Target, the FlgN protein from Desulfobotulus: MTLTKELQGLYNEKIACFENLLSVLDKEADILKSGDVAPLWPLAEEKQKAAGAIMEVRERIKQVMVRAGRPLDVEAIHFQPQMLKDRLSHGEQADLEPFFLKTEDLGQQVRSAADANITYVSLCLDVVGEMMSVFMRPQKQAGYDRSRHMAGTGNGYVNRRV

Starting minibinder: MADDRLDEFLELYRRDNRSLREAREDITRSESDDGDGKDVRKVAKAFISLLPAKLDDEYIRALVDYF

A model of the two together, with the target as the first chain:
Amino acid sequence: MTLTKELQGLYNEKIACFENLLSVLDKEADILKSGDVAPLWPLAEEKQKAAGAIMEVRERIKQVMVRAGRPLDVEAIHFQPQMLKDRLSHGEQADLEPFFLKTEDLGQQVRSAADANITYVSLCLDVVGEMMSVFMRPQKQAGYDRSRHMAGTGNGYVNRRV
Amino acid sequence: MADDRLDEFLELYRRDNRSLREAREDITRSESDDGDGKDVRKVAKAFISLLPAKLDDEYIRALVDYF
Repeated sequence: MTLTKELQGLYNEKIACFENLLSVLDKEADILKSGDVAPLWPLAEEKQKAAGAIMEVRERIKQVMVRAGRPLDVEAIHFQPQMLKDRLSHGEQADLEPFFLKTEDLGQQVRSAADANITYVSLCLDVVGEMMSVFMRPQKQAGYDRSRHMAGTGNGYVNRRV
Repeated sequence: MADDRLDEFLELYRRDNRSLREAREDITRSESDDGDGKDVRKVAKAFISLLPAKLDDEYIRALVDYF
């Protein structure tokens, strides 16, 4: 199987992963609008699986390029299409151009859907955070006890407010 | 931002995901019908459901290769 044919097959898998991820992100948006967020838990597993599949495709692209004597010296999480394109001939790039354009289009759609959901979840978290601050507001300042501590050196605990 | 931040986020995400699920289950089991207690648990349950969803979406956004 030629390098171009192997890469085309892997890009078809990547396209399917992006289409699946868009479907999952659409389901998330519906759940967020419903006002009942309990279904987000089973959806989280679908998202993690879809993201893992994309990472697996990236790793297989790296392996194909190693076998072709053109290794990509990059971790899969940092993979960018230009790194692959820089290792291909003009003819190979031309053969893959439709796949590059399709994945770019789908990638932009995934980013847009993720951005929209992040924005909506962030607004929900802001509301929840306001409600938690009301319920957890101290009635009385924590006492300045007899013992004086120069507390706070190395205190890295995160406040769990929303 | 920097690759270090993404790697740190991914490590915390993997490490904390089980704990967040368990915490949500615990809050659900202890739910009561009294006023303030019910409201606090409902709010805490919403927070625990929403934060992982945001983290997952931020990971997905960072993962997508595009120009």

All structures and binding changes described here are the predictions of a computational model, not experimental observations.

## Mutant 1: I60->W

Binder residue I60, in helix 2, packs against L21 and K47 of the target. With tryptophan there, the mutant ranks far worse than the starting design, which remains the incumbent. The model cannot place the mutant reliably, so its contacts are unknown. The large, rigid indole probably does not fit the space that isoleucine occupies.

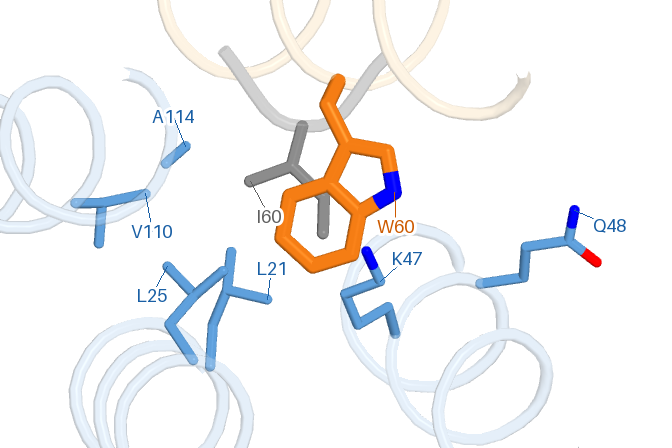
I60->W near target L21, L25, K47 and V110, with the old side chain in gray, the new one in orange and target residues in blue. In every panel, a dashed line is a polar contact in that particular model; the discussion ignores those that don't recur across predictions.

## Mutant 2: N17->Q + D57->E

The binder's N17, in helix 1, only grazes target Q48. Its D57, in helix 2, forms a salt bridge with target K47, packs on I118 and lies near the like-charged E28. The pair is predicted to weaken binding and is dropped. No dependable pose emerges. A longer acid at 57 may meet K47 less well or come closer to E28, though the effect of N17->Q cannot be separated out.

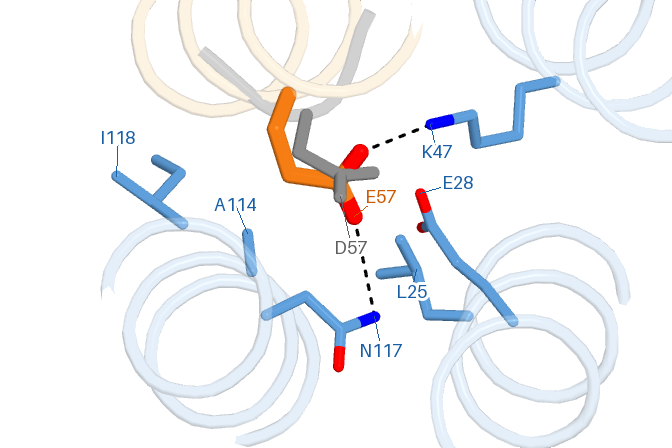
D57->E with target E28, K47 and I118.

## Mutant 3: R24->I + I60->L

On binder helix 1, R24 lies against target W41, while I60 on helix 2 contacts target L21 and K47. This mutant ranks lower, and its position on the target is uncertain. Leucine matches isoleucine in size but branches differently, so together with mutant 1 this hints that shape matters at 60. Losing the long arginine beside W41 could also be responsible.

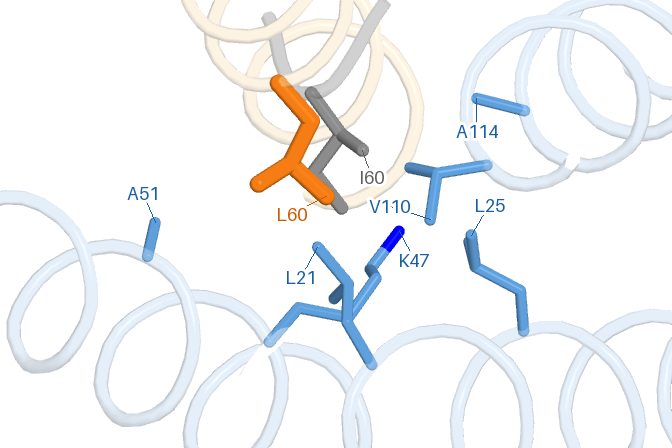
I60->L among target L21, L25, K47 and A51.

## Mutant 4: A2->S

A2 sits in the binder's N-terminal loop and has no lasting contact with the target. The ranking is essentially unchanged, and the incumbent stays. Serine makes no stable contact either, which likely explains why the added hydroxyl matters so little.

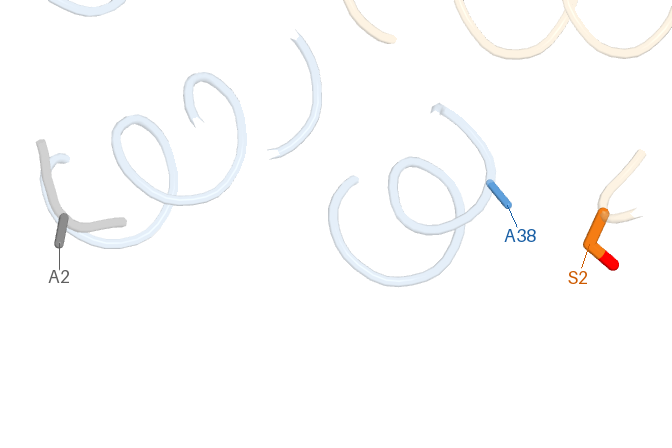
A2->S and target A38, with the old binder superposed on the new pose.

## Mutant 5: R24->Y + D65->L

Binder R24 rests on target W41. D65, near the end of helix 2, makes salt bridges with target K14 and R58 and packs on P81. The modelled interaction stays about as strong, so neither substitution is kept.

Y24 preserves the W41 contact, as suits an aromatic ring. L65 gives up the salt bridges and packs on target R111. Nearby, binder Y66 gains a backbone hydrogen bond to target R58 and packing on Q80, and binder F67 gains a backbone hydrogen bond to target K14. These contacts may make up for the lost charge pairing.

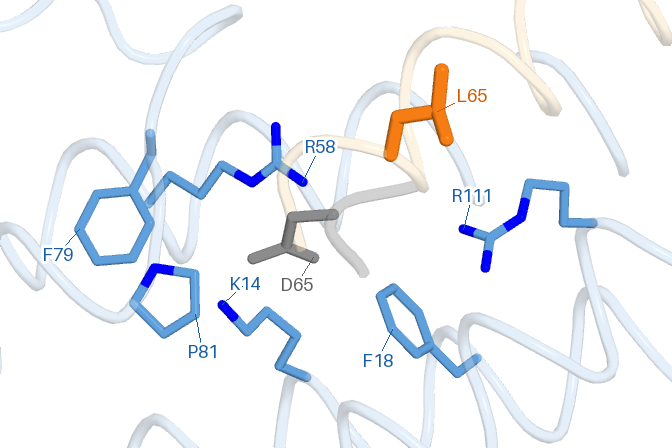
D65->L with target K14, R58, P81 and R111.

## Mutant 6: S49->I + E58->V

Both positions are in binder helix 2. S49 packs on target V37 and hydrogen-bonds to W41, and E58 packs on target I118. The mutant ranks level with the incumbent and is set aside.

I49 trades the hydrogen bond for packing across target V37, L40 and W41, and V58 still meets I118. Binder L51 now reaches target L125, K54 hydrogen-bonds to target S122 and Y66 touches target Q80, while R21 leaves target W41. The added nonpolar contact may simply balance what is lost.

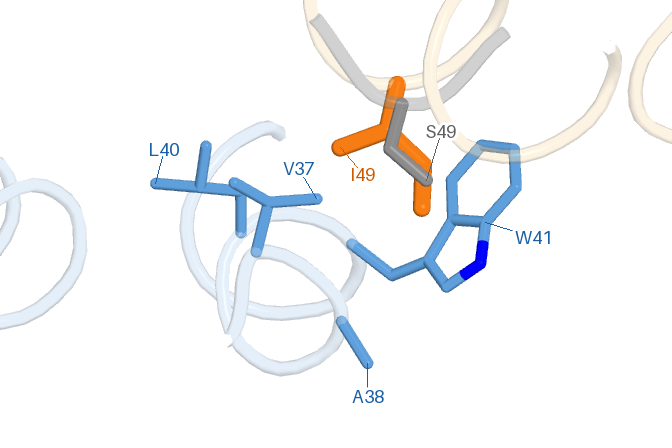
S49->I beside target V37, L40 and W41.

## Mutant 7: L6->V + R61->K

L6, in binder helix 1, has no persistent target contact. R61, in helix 2, forms a salt bridge with target D115 and packs on I118 and R111, whose positive charge it shares. There is no clear predicted gain or loss, and the incumbent holds.

V6 stays off the target. K61 keeps the D115 salt bridge and packs on R111 and D115, so lysine appears to be an adequate stand-in. Binder K54 also bonds to target S122, and binder F67 packs on target F18.

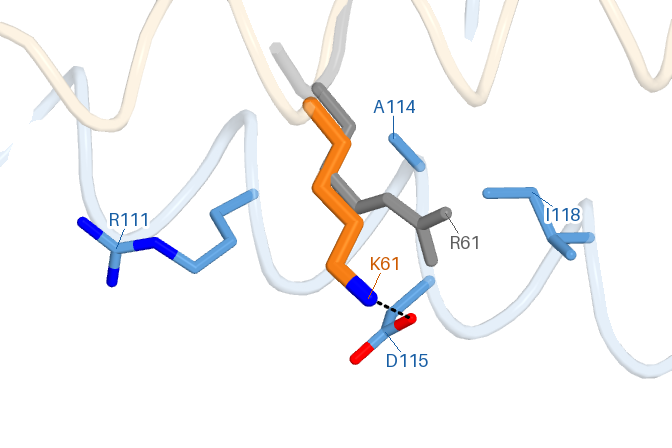
R61->K with target R111, D115 and I118.

## Mutant 8: L6->V

Here the substitution at binder L6, which has no regular partner on the target, is made alone. It ranks about the same and is not retained. The pose shifts and binder F67 again meets target F18, although V6 itself remains out of contact. This suggests that the tie in mutant 7 does not conceal large opposing effects.

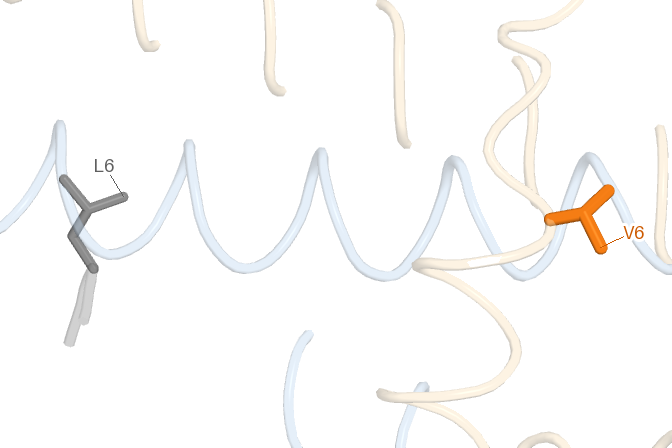
L6->V with the old binder superposed on the new pose and no target residue near enough to draw.

## Mutant 9: F47->M + L50->I

These helix 2 residues cover a hydrophobic stretch of the target: binder F47 packs on L125, V128 and M132, and binder L50 on V37, V121, C124 and L125. The modelled interaction gets weaker, and the pair is discarded. The binder no longer docks with confidence. Both replacements are nonpolar, so the likely problem is shape, whether from losing the flat ring, adding a β-branch, or both.

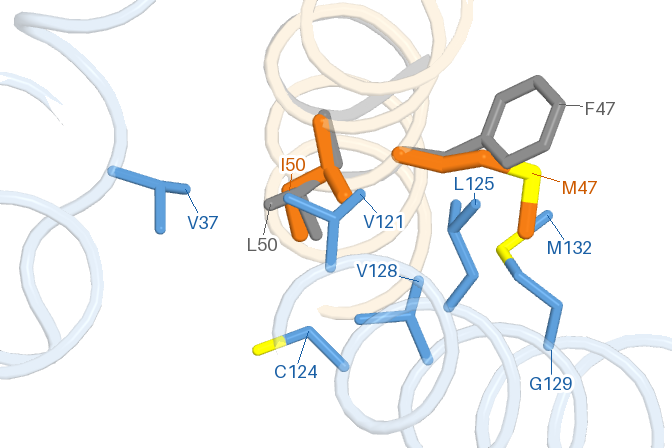
F47->M + L50->I against target V37, V121, C124, L125, V128 and M132.

## Mutant 10: Y13->S + D57->Y

Y13, in binder helix 1, hydrogen-bonds to target Q48. Binder D57 pairs with target K47, close to E28 and I118. The result is a predicted loss, with no trustworthy pose, and the incumbent stands. Serine is probably too short to reach Q48, and tyrosine cannot form the K47 salt bridge. Either could account for the drop.

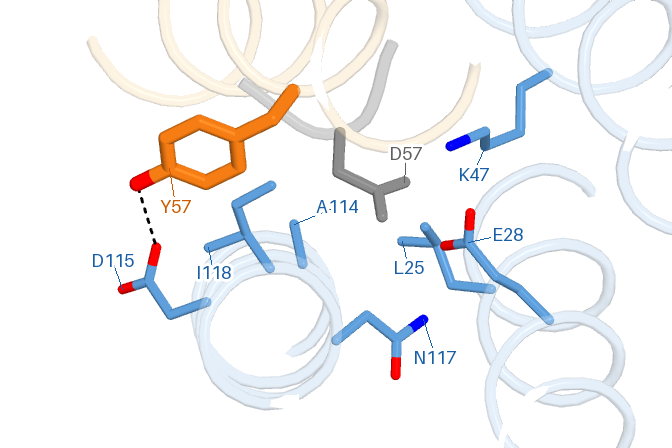
D57->Y with target E28, K47, N117 and I118.

## Mutant 11: A53->E

A53, in binder helix 2, hydrogen-bonds to target K47 through its backbone. This single substitution brings a large predicted loss and is rejected. The model settles on no reliable arrangement. Glutamate has the same backbone groups, so its side chain is the likely cause: where the main chain comes this close to the target, there may be little room for bulk or charge.

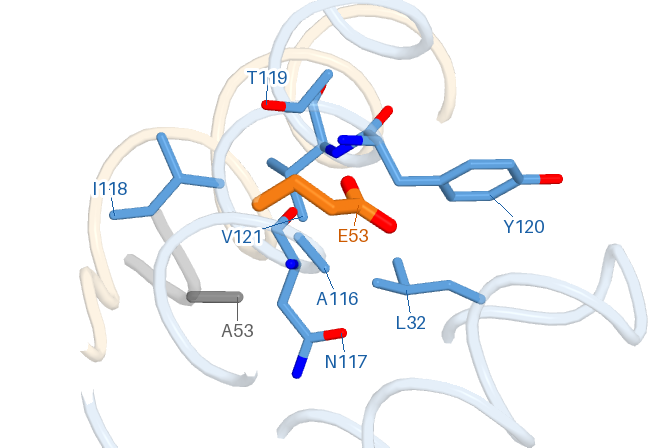
A53->E near target L32, N117, I118 and V121, with the mutant superposed on the earlier design's pose.

## Mutant 12: A53->I + D57->E

Binder A53 and D57, a helical turn apart, both engage target K47, by a backbone hydrogen bond and a salt bridge respectively. The mutant ranks worse and is not kept. Its pose is again unresolved. Crowding at 53 would fit mutant 11, but D57->E also appears in the lower-ranked mutant 2, so the blame cannot be assigned.

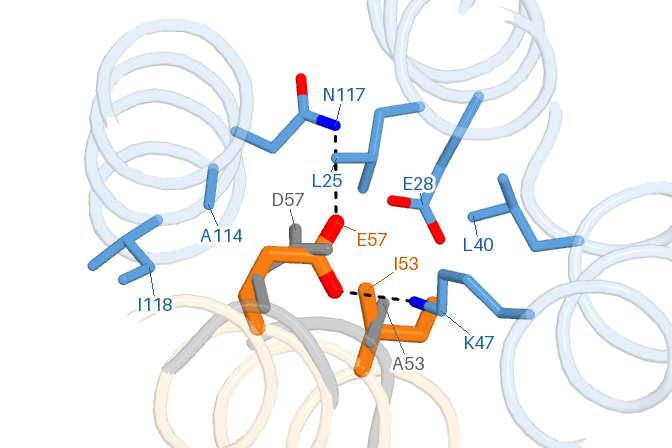
A53->I + D57->E with target E28, L40, K47 and I118.

## Mutant 13: S49->T + Y66->F

Binder S49 touches target V37 and hydrogen-bonds to W41. Y66, at the end of helix 2, packs on target R111. The mutant ranks higher and becomes the incumbent, carrying both substitutions forward.

T49 packs on target L40, F66 has no consistent contact, and binder K54 gains a hydrogen bond to target S122. Threonine's extra methyl may suit L40, but I49 reached that residue in mutant 6 without a gain, and the S122 bond also appeared there. The contacts do not really explain the improvement.

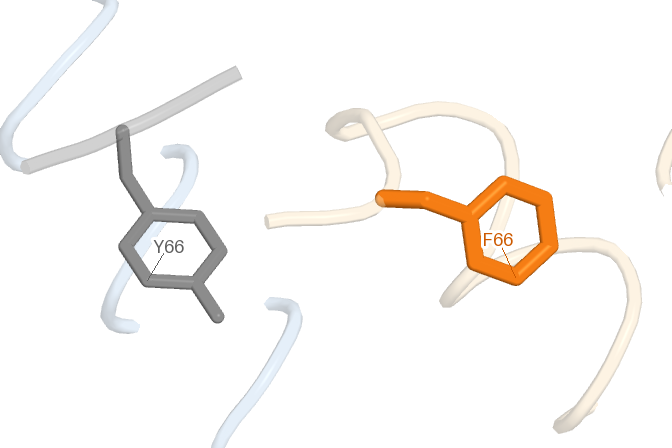
Y66->F with the old binder superposed on the new pose and no target residue within drawing range.

## Mutant 14: A53->K + L63->V

In the incumbent's helix 2, A53 makes its backbone bond to target K47, while L63 packs on target A51 and M55 and makes a backbone hydrogen bond to R58. The modelled interaction gets much weaker, so the pair is dropped. No credible pose is found. Acidic, nonpolar and basic replacements at 53 have now all appeared in lower-ranked mutants, which points to size as the common problem. The shorter valine at 63 may also lose packing.

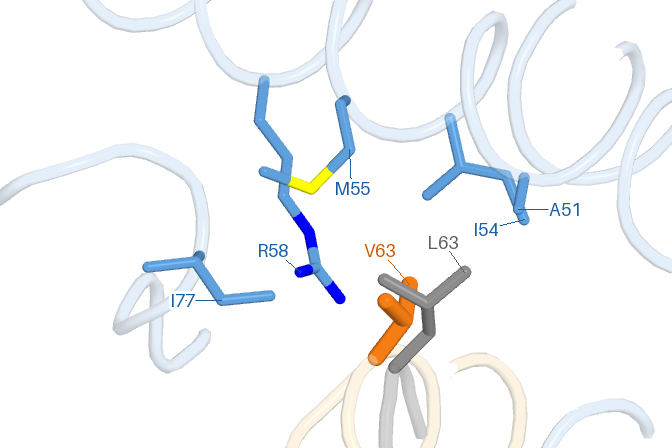
L63->V with target A51, I54, M55 and R58.

## Mutant 15: P52->Y

P52 lies in binder helix 2 and makes no sustained contact with the target. Tyrosine here is predicted to strengthen binding, and this mutant takes over as the incumbent.

Y52 packs on target W41 and A44 and hydrogen-bonds to Q48, while binder A46 loses its contact with target V128. The ring probably helps by covering nonpolar surface that proline left unused. Removing a proline from a helix may contribute too.

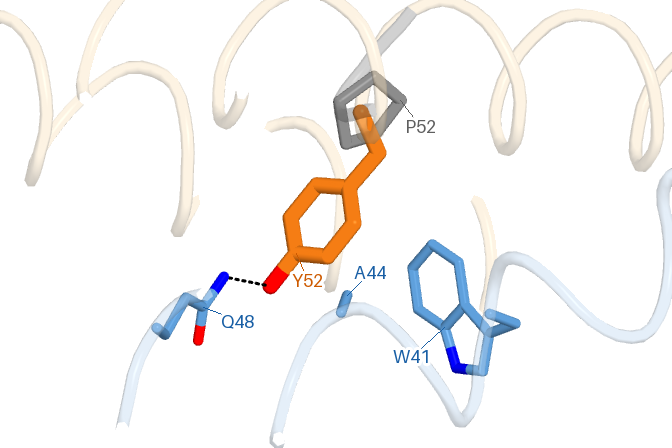
P52->Y with target W41, A44 and Q48.

## Mutant 16: M1->G + N17->R

M1, at the binder's N-terminus, does not engage the target, and N17 in helix 1 just brushes target Q48. The mutant ranks better, and both substitutions pass into the new incumbent.

G1 remains out of contact, whereas R17 forms a salt bridge with target E45 and packs on Q48. Binder Y52 and D56 lose their hydrogen bonds to Q48, and D56 its packing there. At the C-terminal end, binder L63 gains packing on target I77, F66 a backbone hydrogen bond to target R58, and F67 packing on target F18. Arginine's reach and charge are the likeliest source of the gain, though neither substitution is tested alone.

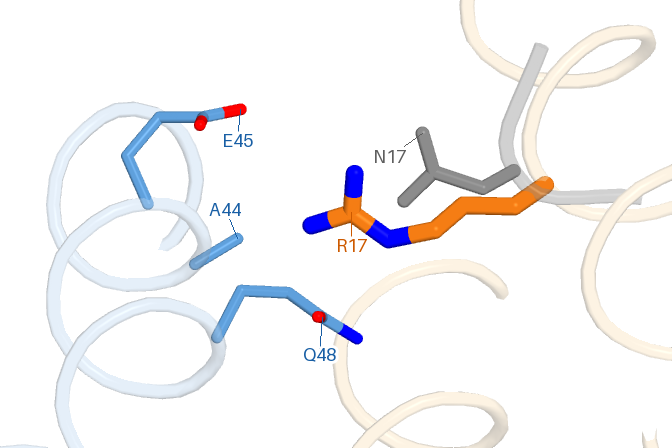
N17->R with target A44, E45 and Q48.

## Mutant 17: R24->Y + R61->D

Binder R24 packs on target W41, and binder R61 forms a salt bridge with target D115 and packs on I118. The ranking scarcely moves, leaving the incumbent in place.

Y24 again keeps the W41 contact. D61 switches partners, pairing with target R111 while sitting near the like-charged D115. Binder T49 gains packing on target V37 and a hydrogen bond to W41, and binder K54 loses its packing on target I118. With both charges on offer, either sign at 61 seems to find one attraction and one repulsion.

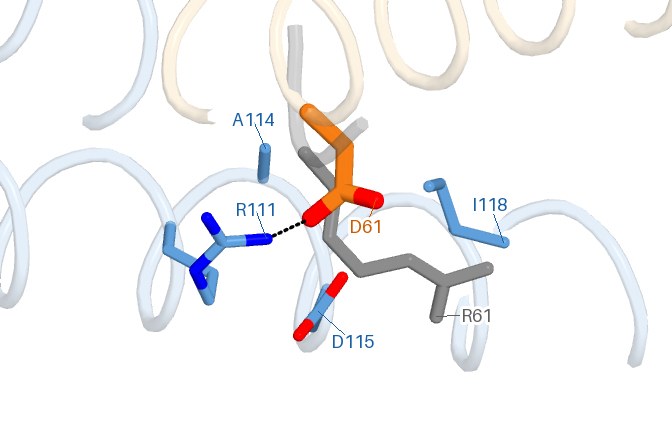
R61->D with target R111, D115 and I118.

## Overall best design

Mutant 16 is the overall best, combining M1->G + N17->R + S49->T + P52->Y + Y66->F. It ranks far better than the starting design, and its interface is predicted with confidence.

Final sequence: GADDRLDEFLELYRRDRRSLREAREDITRSESDDGDGKDVRKVAKAFITLLYAKLDDEYIRALVDFF

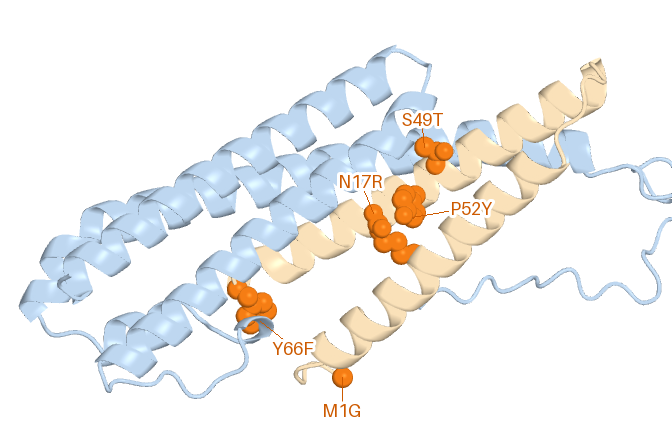
The whole final complex, with the target in pale blue, the binder in pale orange and the side chains that differ from the start as orange spheres.

## What the predictions favor

Helix 2 carries most of the interface. The predictions favor nonpolar side chains at binder V40, V43, F47, L50 and L51, along the target surface from V121 to F135, with F47 and L50 best left in their present shapes. They also favor a small alanine at 53 and aspartate at 57, both engaging target K47, and isoleucine at 60 against target L21. Binder L63, V64, F66 and F67 extend the interface to target I77, V110, Q80 and F18 respectively.

Around target W41, A44, E45 and Q48, the favored binder has tyrosine at 52, a long basic side chain at 17 and Y13 as a hydrogen-bond partner. Threonine at 49 and phenylalanine at 66 are supported only as a pair. Binder positions 24, 58, 61 and 65 appear more tolerant, although each is changed only in combination.

The clearest things to avoid are tryptophan at 60 and glutamate at 53. Paired substitutions also argue against other larger residues at 53, replacing D57, and swapping the packed hydrophobic residues for similar ones of a different shape.